Designing a nanobody against a DUF2019 domain protein

The starting design was a 117-residue nanobody, modelled against a largely helical surface of a DUF2019 domain-containing protein from Aurantimonadaceae. Every structure and outcome described here was computed, not measured.

Target sequence: MRPFNPAKATTEELVDYFAELGLLQEQAEIMSNQSKINRVVRRRFEVVKELKSRDGDALRLLIRYYDHQCAQVRLNAATATLALFPEAARRKIQEIAEWEAGPVALEASMRLHALDEGIFHPV

Starting nanobody: EVQLVESGGGLVQPGRSLTLSCAASGFSVSTSGMGWYRQAPGKQRELVAAIFLEKTFYADSVKGRFTISRDNAKNSIYLQMNSLRPEDTALYYCAARRVTGYYYDYWGQGTQVTVSS

The two are predicted to dock like this:
Amino acid sequence: MRPFNPAKATTEELVDYFAELGLLQEQAEIMSNQSKINRVVRRRFEVVKELKSRDGDALRLLIRYYDHQCAQVRLNAATATLALFPEAARRKIQEIAEWEAGPVALEASMRLHALDEGIFHPV
Amino acid sequence: EVQLVESGGGLVQPGRSLTLSCAASGFSVSTSGMGWYRQAPGKQRELVAAIFLEKTFYADSVKGRFTISRDNAKNSIYLQMNSLRPEDTALYYCAARRVTGYYYDYWGQGTQVTVSS
């Protein structure tokens, strides 16, 4: 995992890195590398936090990943933008839960359950 | 306090069966993501099977031979392992994640399964 300071990155670099982190997560999930999954997830939260802090709600830029080839990137983007695009983001998560295979489909199902039970409150 | 306690490991001959159990306390297995992982000497830990609500997942290497199940009344999950092979030899871990979590936060200590003649 390369060194990274989110506060010094451009918005474009953060958005590009967001997709890269999703690809890294997919690889770590296939390899069952829990420590790498944890590091990648923590790093993704840092990226999302920085994007949210920038003017113009830079987090909105992640919508372009709703159609990404990698299901993990799609799930990450939809989850991160649920407060911005509640209907569209939820629809993407449902698609992943219903027809994707592997750990990503279980993760998507857990996100939907948390939303439906009022346990998770997107902001 | 969250605890996961595995049991049911042992030494068995190839082709035989074992059932692993994982008793959970401090949270409900019925609303958590639950999984079985294994780690053989010199290898990375790997996901074997996972369950959340009505959905299950199995690694290709165990599909058709292993079955994960959940008993909500006993707050437990199980791994039924049939047609065991020497390559199934590993330390088997129970793991749990909350629906708001993004990775498995809770792990048991593991139970050893050894398959040899």

Numbering runs sequentially along each chain, not by an antibody scheme. In CDR2, F52 lay against target L106, S109, M110 and H113, and F57 covered target G102 and P103. CDR3 stretched from target M110 and I119 to N38, V41 and F45, with its R97 near the like charge of target R111. The framework touched target S32 and Q34. Each variant was made from the parent, meaning the best design so far, and all mutations were in the binder.

1. F52→M with L53→N, both in CDR2, ranked far lower than the parent. F52 had covered the target helix from L106 to H113, with L53 also against H113. The variant could not be placed reliably. Losing the aromatic ring may have removed an anchor, although the mutations were not separated here.

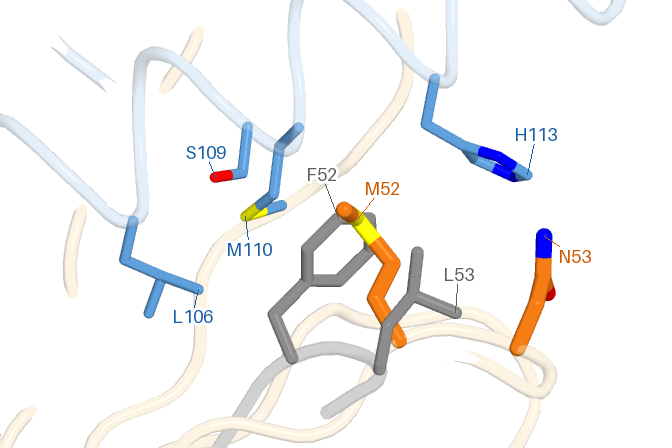
F52→M and L53→N by target L106, S109, M110 and H113, with old side chains gray, new ones orange and target residues blue. The close-ups each come from a single predicted structure, whose polar contacts are dashed; the description keeps to bonds found in a majority of the models.

2. K55→Q and F57→R in CDR2, with R97→I in CDR3, ranked far worse. In the parent, K55 had hydrogen-bonded to the backbone of target A97, F57 had covered target G102 and P103, and R97 had touched target M110. No dependable binding arrangement emerged to show which loss mattered.

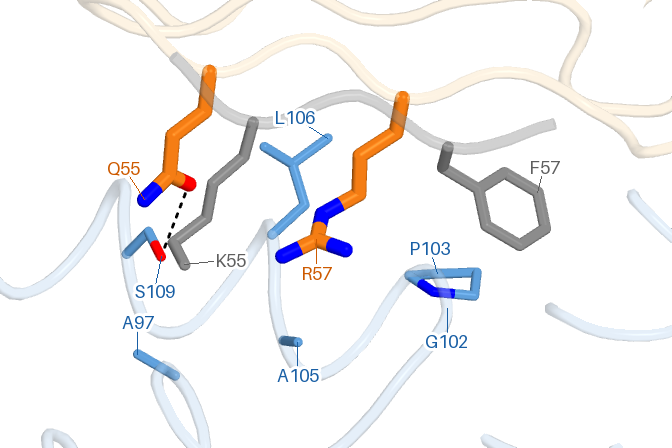
F57→R and K55→Q near target A97, G102, P103 and S109.

3. F57→Y in CDR2 ranked higher and became the parent. Tyrosine kept the ring against target G102 and P103, where exposed backbone and proline suit a flat aromatic face. Elsewhere, binder Y104 gained a backbone hydrogen bond to target Q34, while binder V99 lost target I119. The local contacts did not explain the hydroxyl's benefit.

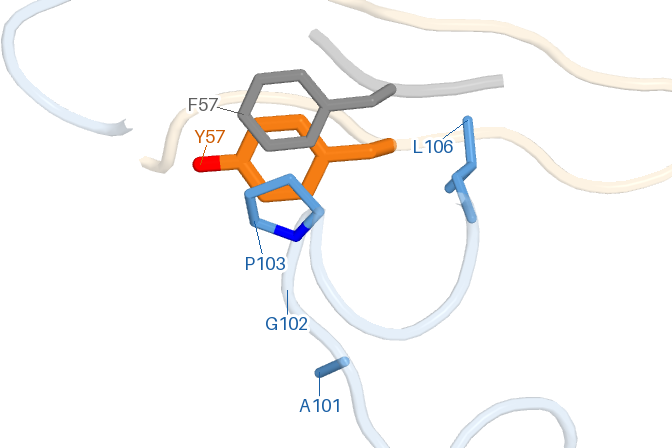
F57→Y beside target A101, G102, P103 and L106.

4. With V99→P, Y103→F and Y104→W in CDR3, predicted binding was weaker. Proline kept the backbone hydrogen bond to target R111 but lost packing against M110. F103 met target V41 in place of I37, and W104 only grazed target Q34, losing the hydrogen bond there. Any of these shifts could have contributed.

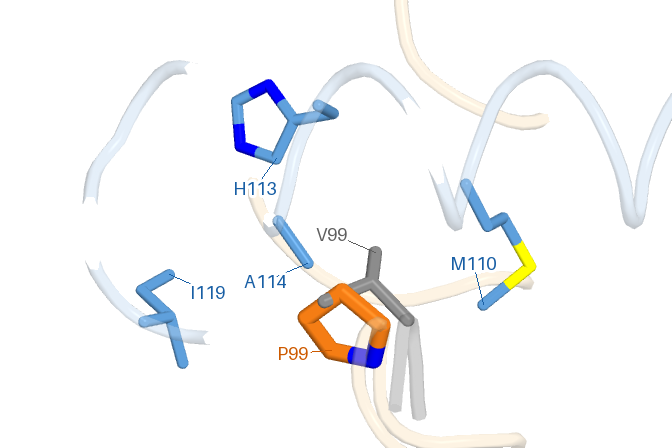
V99→P near target M110, H113, A114 and I119.

5. R97→L and R98→F in CDR3 were predicted to destabilize the complex greatly. R97 had rested on target M110, which R98 only brushed. Although the change removed a positive charge near target R111, the variant had no reliable placement, suggesting that relieving this repulsion with hydrophobic side chains was not enough.

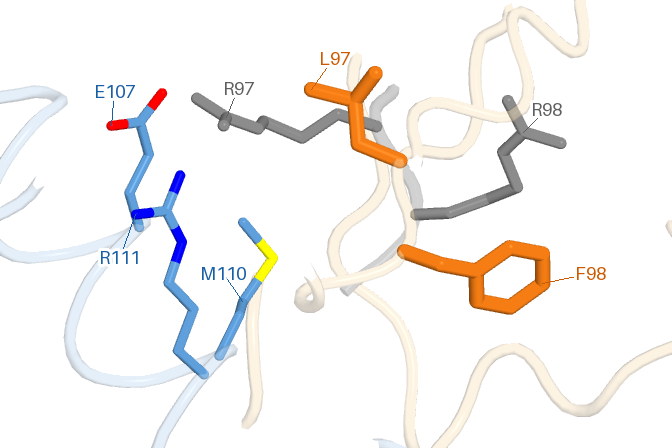
R97→L and R98→F by target E107, M110 and R111.

6. F52→E in CDR2, with Y103→K and Y104→R in CDR3, ranked far lower. Charges replaced the ring against target L106 and M110, the ring against target I37 and N38, and the residue whose backbone bonded to target Q34. The complex could not be modelled confidently, perhaps because burying charge against nonpolar surface is costly.

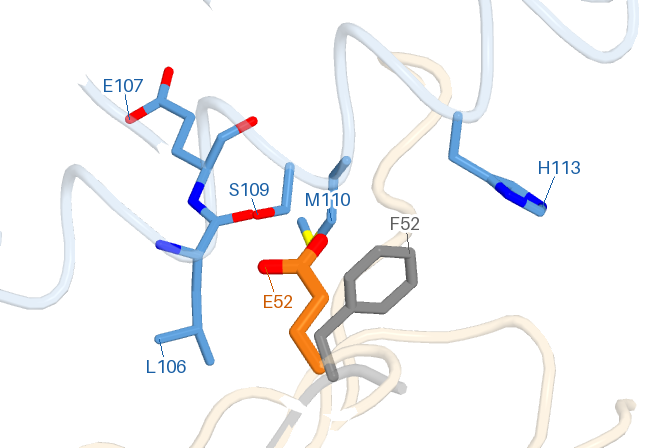
F52→E, with the variant laid onto the parent's pose, near target L106, E107, M110 and H113.

7. F52→W alone ranked far worse. Tryptophan kept phenylalanine's contacts with target L106, S109, M110 and H113 and added a hydrogen bond to S109, while binder Y103 gained target V41. These contacts did not explain the drop, though the larger ring may have fitted the site poorly.

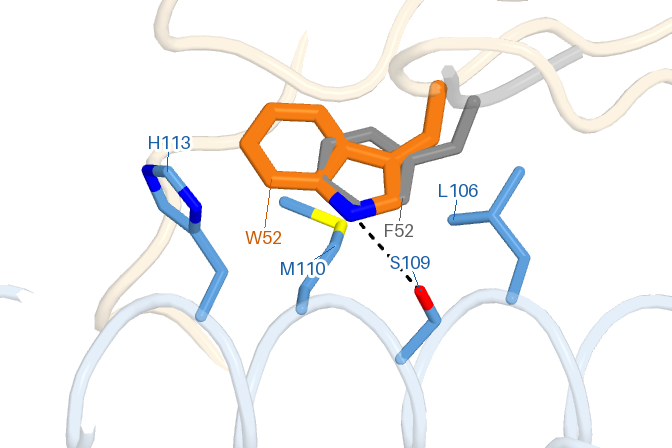
F52→W against target L106, S109, M110 and H113.

8. L53→N alone gave weaker predicted binding. Both side chains only skimmed target H113. Elsewhere, binder L47 traded packing on target P103 for a backbone hydrogen bond to S32, and binder Q44 and Y103 lost target M31 and I37, respectively. The leucine may therefore have mattered indirectly, through how the nanobody sat.

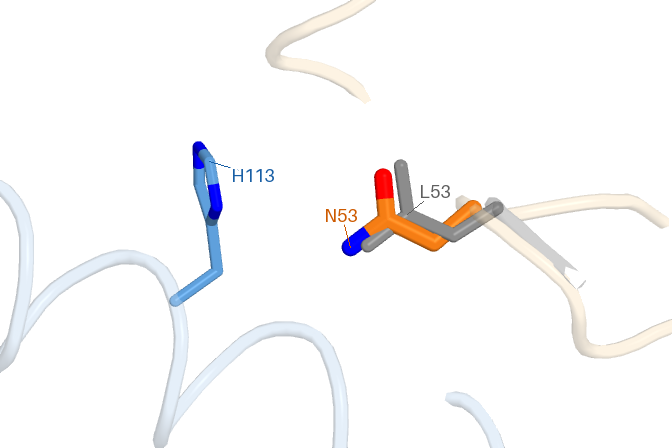
L53→N beside target H113.

9. A50→I in CDR2, with V99→T and Y103→H in CDR3, ranked much lower. Isoleucine packed against target P103 and L106, where alanine had scarcely reached. However, T99 lost target H113 and the backbone hydrogen bond to R111, and H103 made no lasting contact where tyrosine had met target I37 and N38. The CDR3 losses plausibly outweighed the added packing.

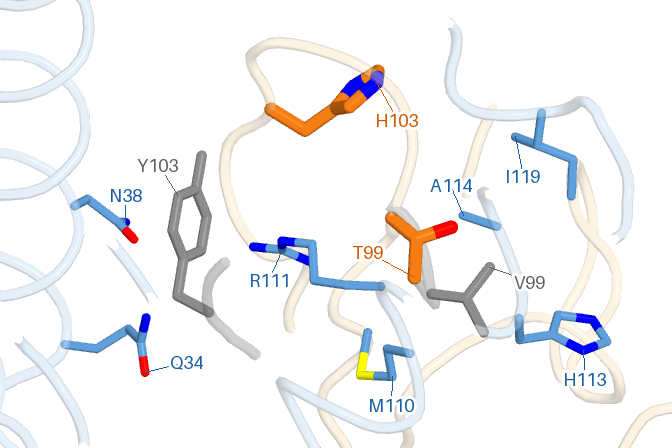
V99→T and Y103→H near target N38, M110, R111 and H113.

10. K55→R in CDR2, with R98→I and V99→F in CDR3, was predicted to stabilize the complex, and all were carried forward. R55 kept the bond to the backbone of target A97 and added one to S109. I98 made no steady contact. F99 packed against target R111, A114 and F120, whereas valine had touched M110 and H113. Although CDR3 lost its backbone bonds to target R111, binder R97 now avoided that like charge and formed salt bridges with target E29 and E107. This rearrangement may explain the gain, but no single mutation could be credited.

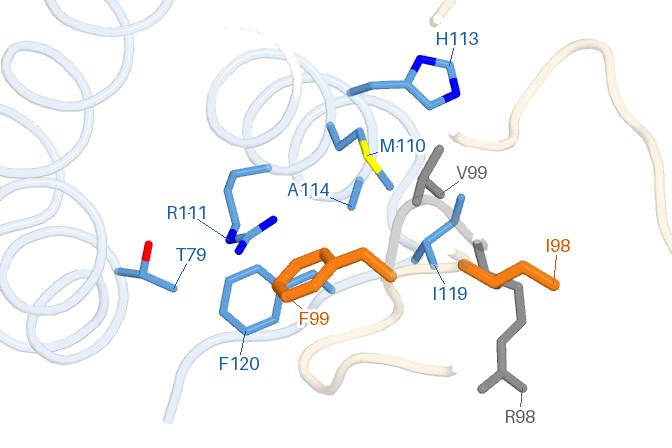
V99→F and R98→I by target M110, R111, A114 and F120.

11. Y103→K in CDR3 made predicted binding much weaker. In this parent, the tyrosine lay against target V41, E107 and R111 and hydrogen-bonded to E107 and R111. Lysine offered a salt bridge to target E29 instead, apparently a poor substitute for a ring that both packed and made polar contacts.

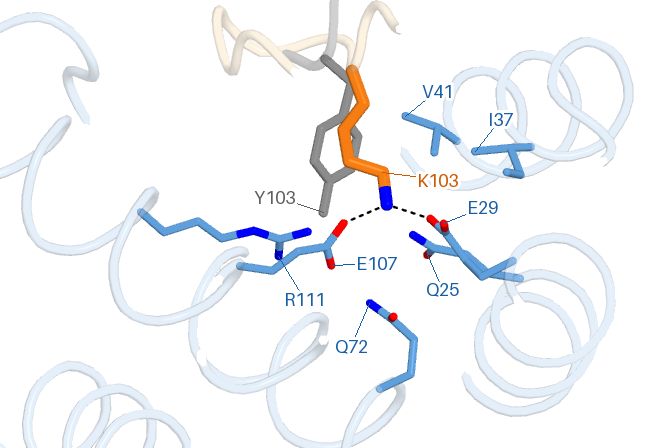
Y103→K among target E29, V41, E107 and R111.

12. R97→H with F99→Y in CDR3 ranked far worse. Histidine lost the salt bridges to target E29 and E107 and hardly reached M110. Y99 kept the phenylalanine's contacts and added target M110, so the missing arginine was the likelier cause.

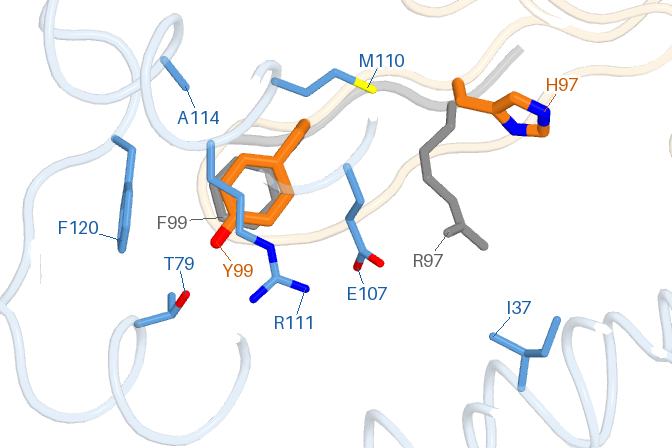
F99→Y and R97→H near target E107, M110, R111 and F120.

13. R55→K and Y57→W in CDR2, with D105→M in CDR3, ranked far lower. Lysine still bonded to target S109 but lost the backbone of A97, while tryptophan stayed on target G102 and P103. Methionine touched target Q34 without aspartate's hydrogen bond. The lost polar contacts may have been costly, though the bulkier ring could also have contributed.

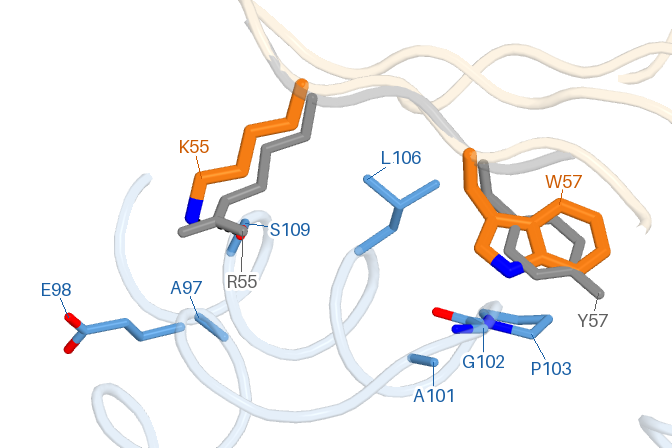
R55→K and Y57→W by target A97, G102, P103 and S109.

14. F99→Y with Y102→R in CDR3 ranked better and became the parent. Y99 added target M110 to the contacts with R111, A114 and F120. R102 stayed against target F45, as arginine's flat, charged end can do with an aromatic ring, but lost V41. Binder Y103 gained a hydrogen bond to target Q25. Either mutation could have supplied the benefit, and the result supported the inference that R97→H had hurt variant 12.

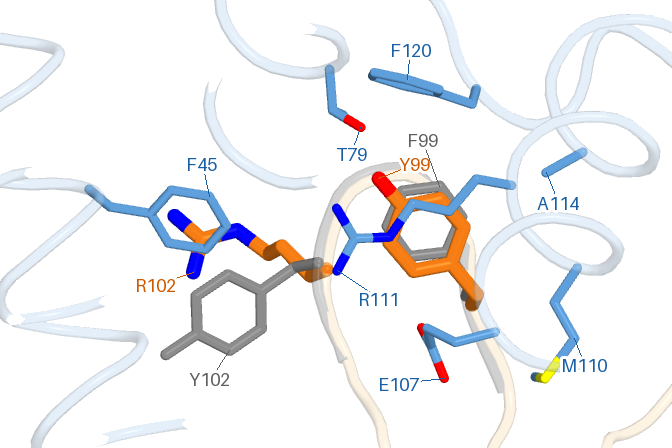
F99→Y and Y102→R near target F45, M110, R111 and F120.

15. R97→K in CDR3 was predicted to destabilize the complex severely. Arginine had bridged target E29 and E107 while resting on M110, and with lysine no trustworthy placement was found. Since the charge was unchanged, the reach and hydrogen-bonding geometry of arginine's guanidinium group probably mattered.

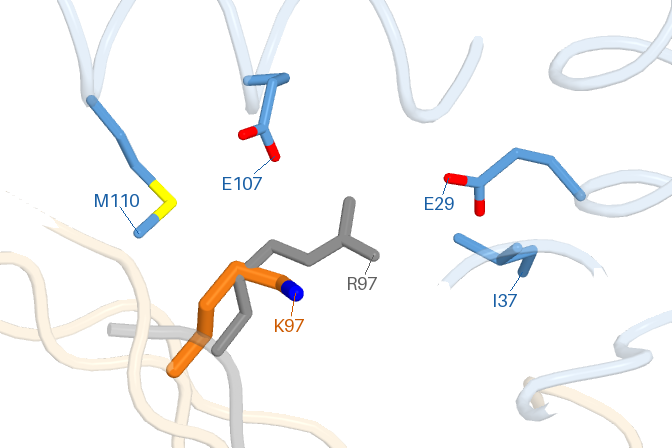
R97→K among target E29, I37, E107 and M110.

16. Y99→V with G101→W in CDR3 ranked much worse. Valine kept target M110 and A114 but lost R111 and F120. Tryptophan packed against target F120, which glycine had only grazed. Meanwhile, binder R102 left target F45, and binder Y103 lost its hydrogen bonds to target Q25 and E107. Moving bulk along the loop may have displaced these neighbors.

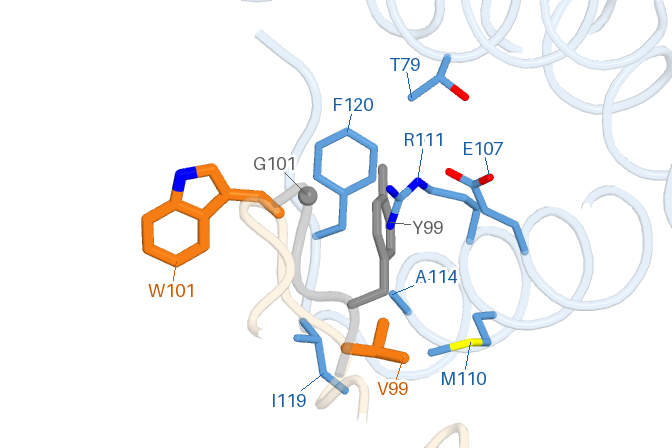
Y99→V and G101→W by target M110, R111, A114 and F120.

The best design was variant 14, which ranked far higher than the start and had a confidently predicted interface. It carried K55→R, F57→Y, R98→I, V99→Y and Y102→R.

Final nanobody: EVQLVESGGGLVQPGRSLTLSCAASGFSVSTSGMGWYRQAPGKQRELVAAIFLERTYYADSVKGRFTISRDNAKNSIYLQMNSLRPEDTALYYCAARIYTGRYYDYWGQGTQVTVSS

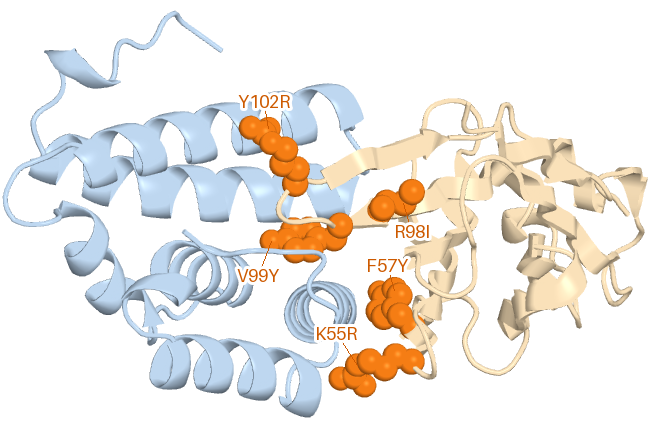
The final complex, with the target pale blue, the binder pale orange and side chains that differ from the start as orange spheres.

In CDR2, the predictions favored phenylalanine at 52 against target L106 and M110, and tyrosine at 57 over target G102 and P103. Leucine at 53 was preferred to asparagine. Arginine at 55 bonded to target A97 and S109, although its contribution was never isolated.

In CDR3, they favored arginine at 97 to pair with target E29 and E107, and tyrosine at 103 to pack against target V41 while bonding to Q25, E107 and R111. Combined mutations also pointed to an aromatic ring at 99 reaching target F120, arginine at 102 beside target F45, and aspartate at 105 bonding to target Q34.

The predictions argued against replacing the interface rings at binder positions 52 and 103 with charges, and against assuming that similar side chains were interchangeable: both F52→W and R97→K greatly weakened predicted binding. The favored binder combined aromatic rings of the appropriate size with polar groups able to reach specific partners.